User: What is the target, and where does the binder sit on it?

Advisor: It is a bacterial PTS EIIB type-2 domain-containing protein. The binder, a nanobody, is modelled against a largely hydrophobic loop and the neighbouring helices, which carry several lysines. All structures and binding outcomes here are computed, and no experiment supports them.

User: Here is the target: MAWEETPKPIFFERNTMSSIEAADVKKICLACEAGAGSSLMVKNSLIKKAKKAGLEVEIVHSPATQIPSDADIVVTHQGLAGVAKQSAPDNAVLIQYIMFMNDPSLNKLIKDLAEGNTITST

And the starting nanobody: EVQLVESGGGLVQPGGSLRLSCAASGRTFSNYAFGWFRQAPGKGRELVASIGTSADLTYYPDSVEGRFTISRDNAKRMVYLQMNSLRAEDTAVYYCAAVDVEDEWASEYYWGQGTQVTVSS

Folding the sequences together gives this model.
């Protein structure tokens, strides 16, 4: 005797993290707020590590209110995450960083891209 | 590995000041970048100051800029947060955090246990 699984109720809100396979990532947007040298440091560090890992991804930089619609990954400081979520494409993966130097979340992002892993929103 | 212990929290009136300390034990204090974070009930941890391996490489979010100052003393293995002009919204548990900048692929932050700051009249 076979049985059928009950369908999930459509009115339940699901808090699912977005994810993307490394091979599908073409564009990373660093979403920032104007002015601080720390955002330039993060951008330069990210570009340097991506190049060192042999990655062929486009890394662009924009205000958190003006994230490109074709961004696959949005990188932002935790303090800007709310603004970035409002501006980002619905399916974009969000990676949040906390430290302006050697941030483990950004290190994991580059490693996952280089190793061909699934990347999940933080 | 580094172990972090925060101190200096307490009750203070609005407009008052406190100085938090973070004692770091373990190897090679000068290789770490540090941050102060706070967490109010029901909220995530929020960065309020960071300092690089150089003492002049600092960052503050708008909510505390001009009121909070991070500093470090490598000889004493201490990180400090001077908090001035305190407001009720600064009430939180304050945490010290560190990352080893010489570990090129650091995979985690080191965290202290936190110290409570309460700003109330």
């Amino acid at each position: 005797m076979a049985w059928e699984e009950t369908p999930k109720p459509i009115f339940f809100e699901r808090n699912t993290m977005s994810s993307i396979e490394a091979a599908d990532v073409k564009k990373i947007c660093l979403a920032c707020e104007a002015g601080a040298g720390s955002s330039l440091m993060v951008k330069n560090s990210l570009i340097k590590k991506a190049k060192k890992a042999g990655l062929e991804v486009e890394i662009v930089h924009s205000p958190a209110t003006q994230i490109p619609s074709d961004a696959d990954i949005v990188v932002t400081h935790q303090g800007l995450a709310g603004v970035a979520k409002q501006s980002a494409p619905d399916n974009a993966v969000l990676i949040q960083y906390i430290m302006f130097m050697n941030d483990p979340s950004l290190n994991k992002l580059i490693k996952d891209l280089a190793e061909g892993n699934t990347i999940t929103s933080t | 590995e580094v172990q972090l212990v925060e101190s200096g929290g307490g009750l203070v009136q609005p407009g008052g000041s406190l100085r938090l300390s973070c004692a770091a034990s373990g190897r090679t204090f000068s290789n770490y970048a540090f941050g102060w974070f706070r967490q109010a009930p029901g909220k995530g941890r929020e960065l309020v100051a960071s300092i690089g391996t150089s003492a002049d490489l600092t960052y503050y979010p708008d909510s505390v800029e001009g009121r909070f100052t991070i500093s470090r003393d490598n000889a004493k293995r201490m990180v400090y947060l001077q908090m001035n002009s305190l407001r009720a919204e600064d009430t939180a548990v304050y945490y010290c955090a560190a990352v080893d900048v010489e570990d090129e692929w650091a995979s985690e932050y080191y965290w202290g246990q936190g110290t409570q700051v309460t700003v109330s009249s």

How do they meet?

Advisor: Numbering runs sequentially along each chain, without an antibody scheme. In the binder's CDR3, Val99, Val101 and Tyr109 cover the target loop from Ile98 to Pro104, and backbone hydrogen bonds reach target Asn102 and Asn107. Binder Glu104 forms a salt bridge with target Lys52, while binder Trp105 lies against the helices. CDR2 and the framework add further packing.

User: In the first step, do T53V and V99T tighten or loosen binding to the target?

Advisor: They loosen it, by the look of the prediction. Binder Thr53 in CDR2 only grazes target Met101, whereas Val99 rests on target Met99 and Pro104. The variant has no reliable pose. A hydroxyl may suit that nonpolar patch poorly, but the two swaps cannot be separated.

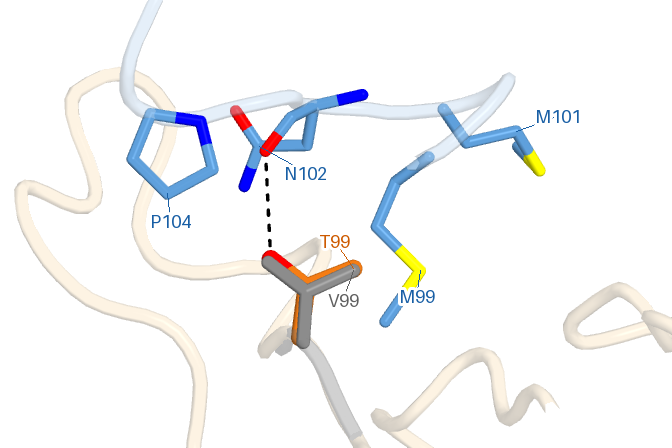
V99T beside target Met99, Met101, Asn102 and Pro104, with the old side chain gray, the new one orange and target residues blue. Dashes in these pictures mark polar contacts in a single prediction; the text follows the consensus of the predictions, so the two can differ.

User: Is binding worse or better with W105H?

Advisor: Worse, as predicted. The tryptophan spans target Lys49, Asn107, Ile110 and Lys111, and with histidine the binder cannot be placed with confidence. The smaller, more polar ring probably cannot cover the isoleucine and the lysines' hydrocarbon stems.

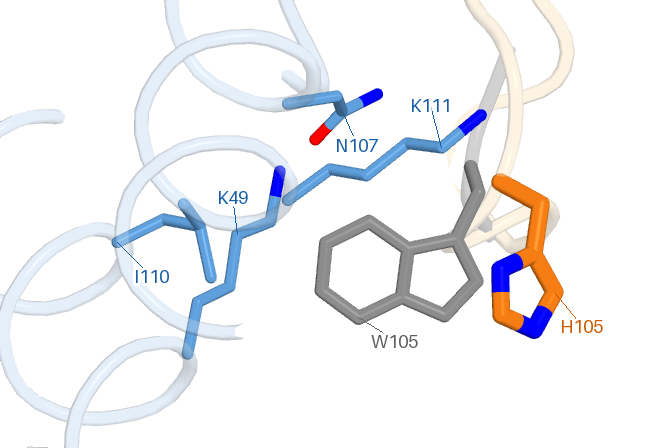
W105H among target Lys49, Asn107, Ile110 and Lys111.

User: Describe the change in predicted affinity from E108D.

Advisor: Predicted affinity rises, and this becomes the parent sequence for the next swap. Either acid at this CDR3 position merely brushes target Pro104, so local contacts do not explain the gain. Elsewhere, binder Leu47 moves from target His77 to Ile98, binder Val99 leaves target Met99, and binder Asp62 is no longer close to target Glu33. Relief of that repulsion may help.

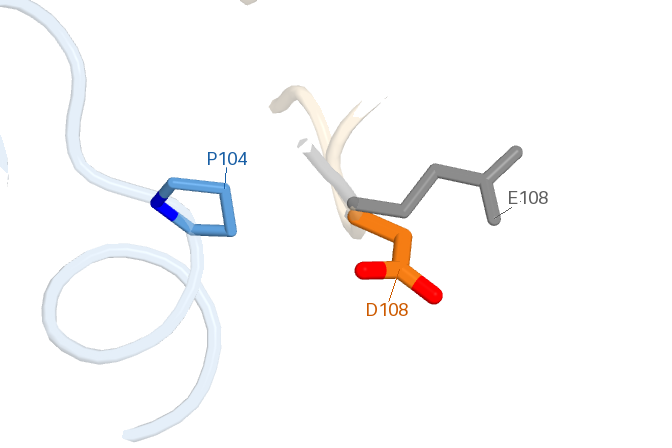
E108D next to target Pro104.

User: With Y59R, is binding tightened or loosened?

Advisor: Loosened, in the model. In the parent sequence, this CDR2 tyrosine lies against target His77 and Phe100. Arginine keeps both contacts and adds a salt bridge to target Glu33, while binder Tyr109 gains target Ile98 and binder Leu57 loses target Met101. The new charge pair may not repay the cost of confining a flexible, charged side chain.

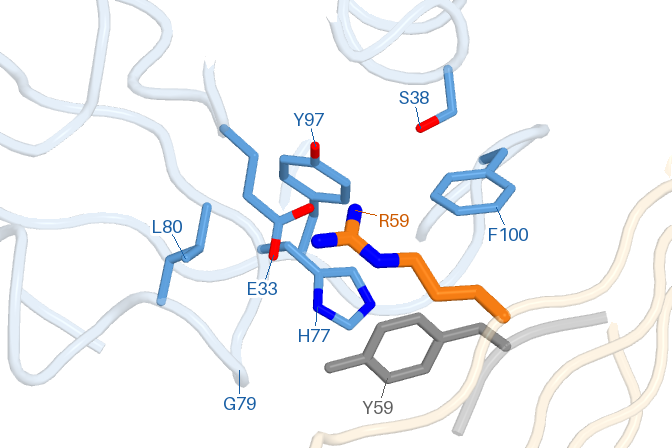
Y59R with target Glu33, His77, Gly79 and Phe100.

User: Does V101Y make binding worse or better?

Advisor: Predicted binding is worse. Valine and tyrosine both sit against target Met101, so the larger side chain finds no new partner. The contacts give no clear reason for the loss.

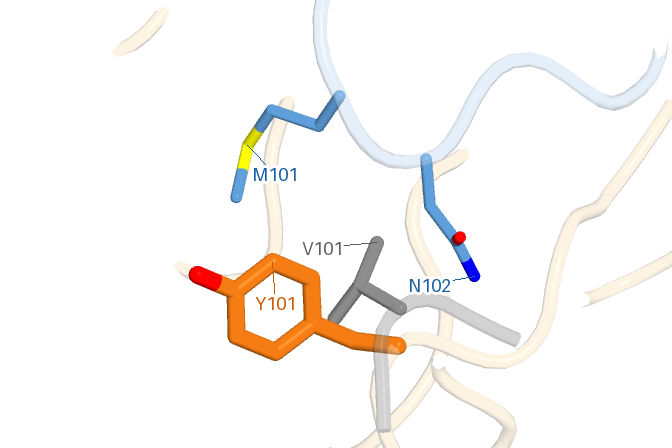
V101Y beside target Met101 and Asn102.

User: What happens to predicted affinity with L57I and D108E?

Advisor: Predicted affinity falls sharply. Beforehand, binder Leu57 leans on target Met101 and Asp108 skims target Pro104; afterwards, no dependable pose emerges. D108E undoes the earlier favorable swap and probably contributes, but the isoleucine's share is unknown.

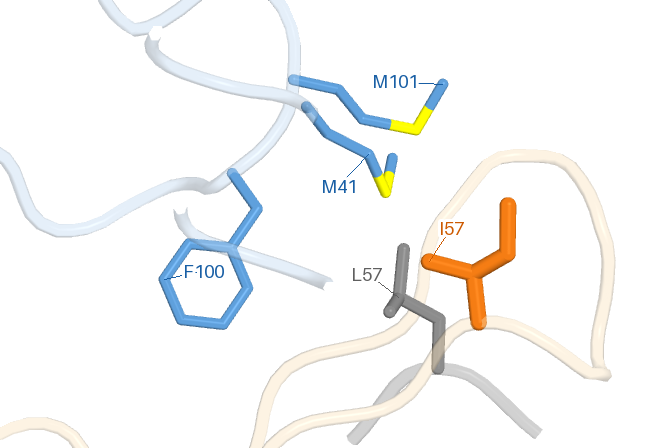
L57I near target Met41, Phe100 and Met101.

User: Do V101G and S107D tighten or loosen binding?

Advisor: They loosen it greatly, going by the prediction. Binder Val101 contacts target Met101 and Ser107 hardly reaches target Pro104, while the variant has no convincing placement. Glycine removes a hydrophobic side chain and frees the backbone, and aspartate adds charge to an already acidic CDR3. Either could be responsible.

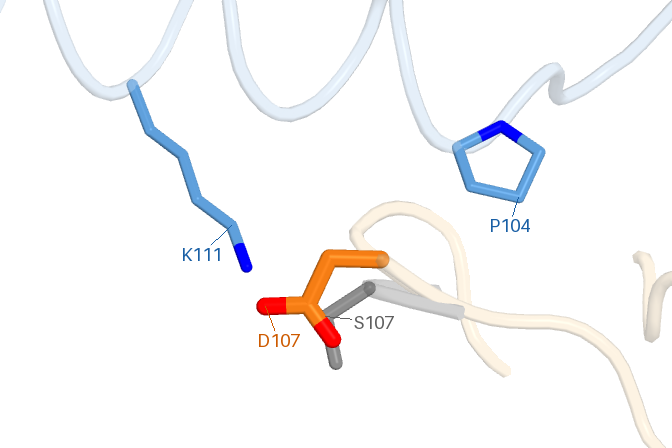
S107D with target Pro104 and Lys111.

User: Is binding worse or better with Y59F?

Advisor: Worse, as computed. Phenylalanine keeps the tyrosine's contacts with target His77 and Phe100, and binder Tyr109 picks up target Ile98. The hydroxyl seems useful in this parent sequence, though the contacts do not show why.

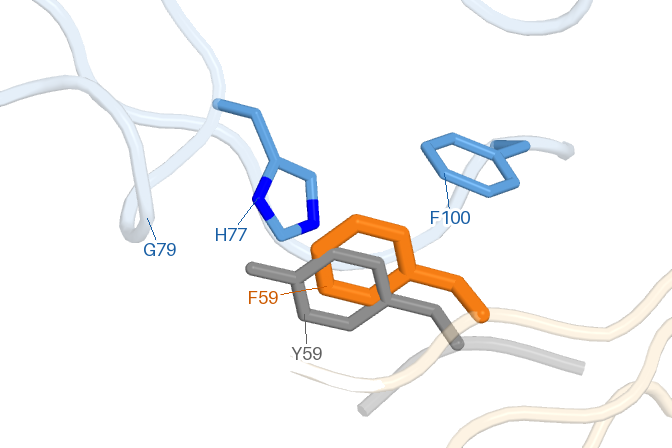
Y59F beside target His77, Gly79 and Phe100.

User: Describe how predicted affinity changes with Y59E.

Advisor: Predicted affinity drops steeply. The ring that meets target His77 and Phe100 is gone, and no trustworthy pose remains. Glutamate offers less packing surface and may be repelled by target Glu33, which arginine can reach from here. Tyrosine stays.

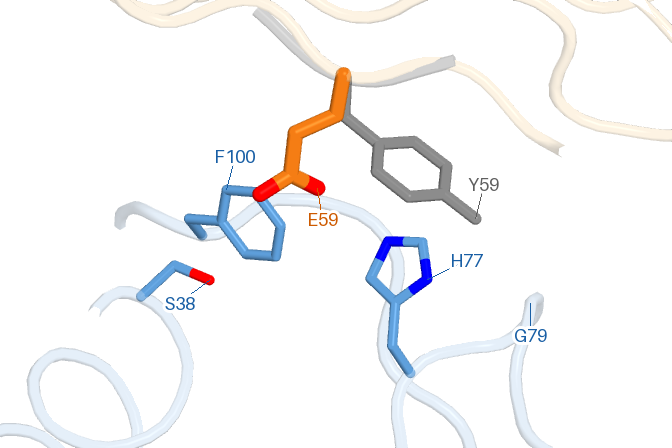
Y59E laid onto the earlier design's pose, with target Ser38, His77, Gly79 and Phe100.

User: With A106Q, is binding tightened or loosened?

Advisor: Tightened a great deal, by the look of the model, so the swap joins E108D in the parent sequence. Alanine and glutamine both make a backbone hydrogen bond to target Asn107, and the differences appear elsewhere. Binder Tyr59 trades target Phe100 for Gly79, and binder Val99 regains target Met99. Binder Leu57 leaves target Met101, and binder Tyr109 loses its hydrogen bond to target Asp103. The nanobody may be settling differently, but these shifts do not readily explain so large a gain.

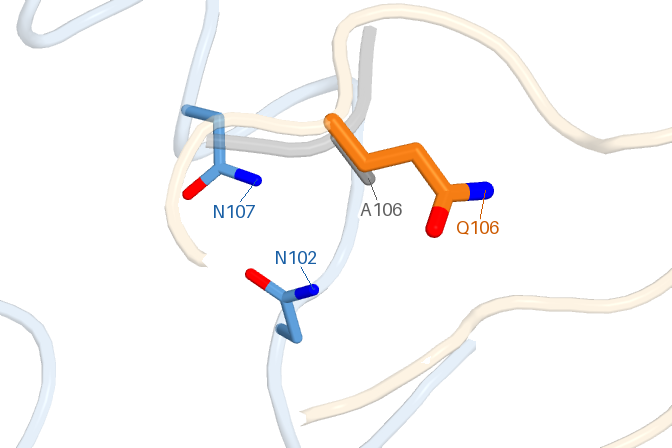
A106Q next to target Asn102 and Asn107.

User: Is binding worse or better with D103E and S107F together?

Advisor: Better, according to the prediction, and both are carried forward. Binder position 103 keeps its backbone hydrogen bond to target Asn102. Where serine only grazes target Pro104, phenylalanine lies across target Asn107, Lys108 and Lys111, although binder Glu104 loses a backbone hydrogen bond to target Asn107. An aromatic face on the lysine stems is a plausible source of the gain, but this step isolates neither swap.

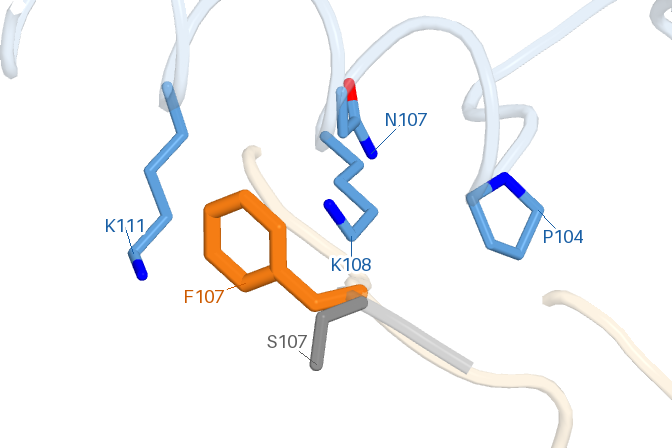
S107F with target Pro104, Asn107, Lys108 and Lys111.

User: How does predicted affinity respond to V99T and Q106S?

Advisor: Predicted affinity falls a long way. In the parent sequence, binder Val99 covers target Met99 and Pro104, and Gln106 makes backbone hydrogen bonds to target Asn102 and Asn107. The variant cannot be positioned reliably. V99T again appears in a losing pair, which casts suspicion on it, but removing the glutamine could matter as much.

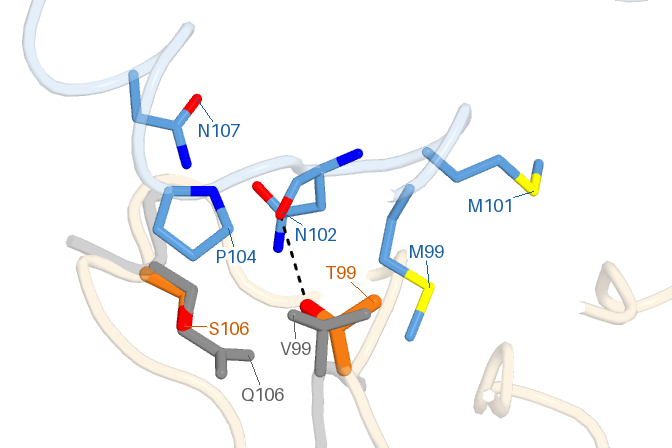
Q106S and V99T with target Met99, Asn102, Pro104 and Asn107.

User: Does Y109H tighten or loosen binding?

Advisor: It is predicted to loosen it severely. The tyrosine shares target Met99 and Pro104 with binder Val99, and histidine leaves the pose uncertain. As at binder position 105, a smaller, more polar ring seems a poor cover for nonpolar surface.

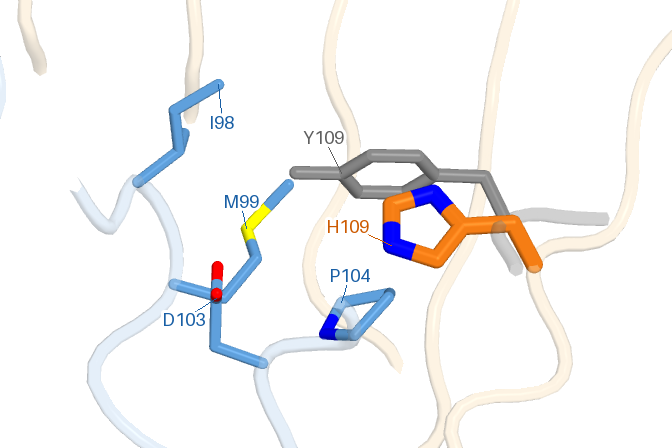
Y109H laid onto the earlier design's pose, with target Ile98, Met99, Asp103 and Pro104.

User: Is binding worse or better with F107I?

Advisor: Worse, in the model. Isoleucine still touches target Asn107 but gives up Lys108 and Lys111. This suggests that hydrophobicity alone is not enough, and that the ring's reach along the helix matters.

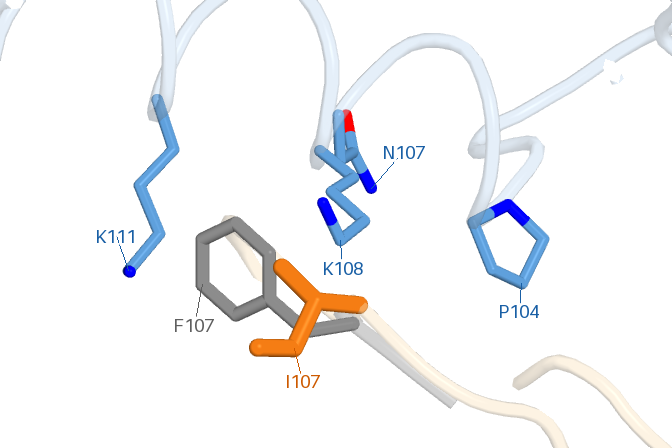
F107I beside target Pro104, Asn107, Lys108 and Lys111.

User: Describe the change in predicted affinity from L57G and Y59F.

Advisor: Predicted affinity holds roughly steady, and the parent sequence is kept. Binder Leu57 now rests on target Phe100, whereas glycine makes no lasting contact. At binder position 59, phenylalanine retains target His77 and Gly79 but loses Gln78. Since Y59F alone is unfavorable in an earlier parent sequence, either the hydroxyl matters less here or the glycine offsets its loss.

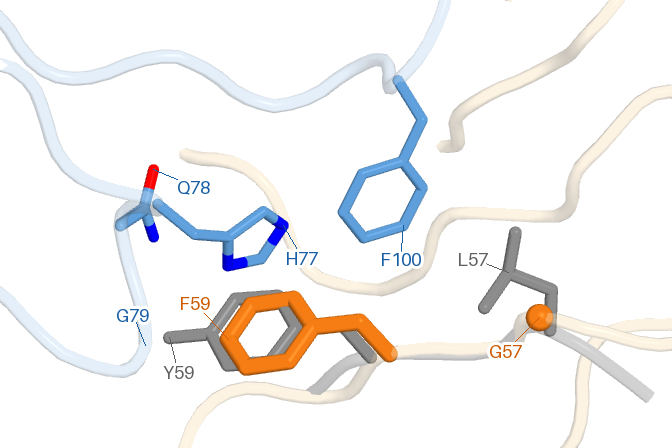
Y59F and L57G with target His77, Gln78, Gly79 and Phe100.

User: Which design comes out best overall?

Advisor: The one carrying D103E, A106Q, S107F and E108D. Its modelled interface is confident, and its predicted binding is far better than the starting nanobody's.

Its sequence is: EVQLVESGGGLVQPGGSLRLSCAASGRTFSNYAFGWFRQAPGKGRELVASIGTSADLTYYPDSVEGRFTISRDNAKRMVYLQMNSLRAEDTAVYYCAAVDVEEEWQFDYYWGQGTQVTVSS

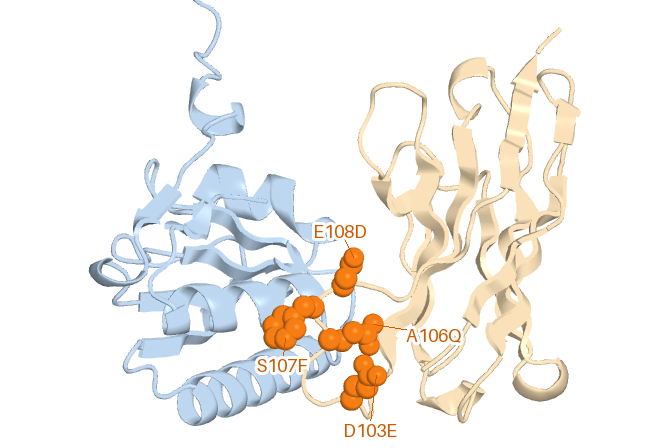
The whole final complex, with the target pale blue, the binder pale orange and the side chains that differ from the start as orange spheres.

User: What does this target want from a binder?

Advisor: The predictions favor a CDR3 that covers both the loop and the helices. On the loop, that means nonpolar Val99 and aromatic Tyr109 over target Met99 and Pro104, with compact Val101 on target Met101. On the helices, it means broad rings: Trp105 against target Lys49, Asn107 and Ile110, and Phe107 along target Asn107, Lys108 and Lys111. Glutamine at binder position 106 and aspartate at 108 are also favored, for less obvious reasons.

Backbone hydrogen bonds to target Asn102 and Asn107 accompany this packing. So do binder Glu104's salt bridge to target Lys52 and the contacts of framework Phe37 and Leu47 with target Ile98, though no step varies those binder residues. In CDR2, tyrosine is the safest choice at position 59, beside target His77 to Gly79, while Leu57 looks dispensable, at least alongside Y59F.

The predictions argue against histidine in place of binder Trp105 or Tyr109, charge at position 59, tyrosine's bulk at 101 and isoleucine at 107. More tentatively, since it never appears alone, they also disfavor threonine at 99.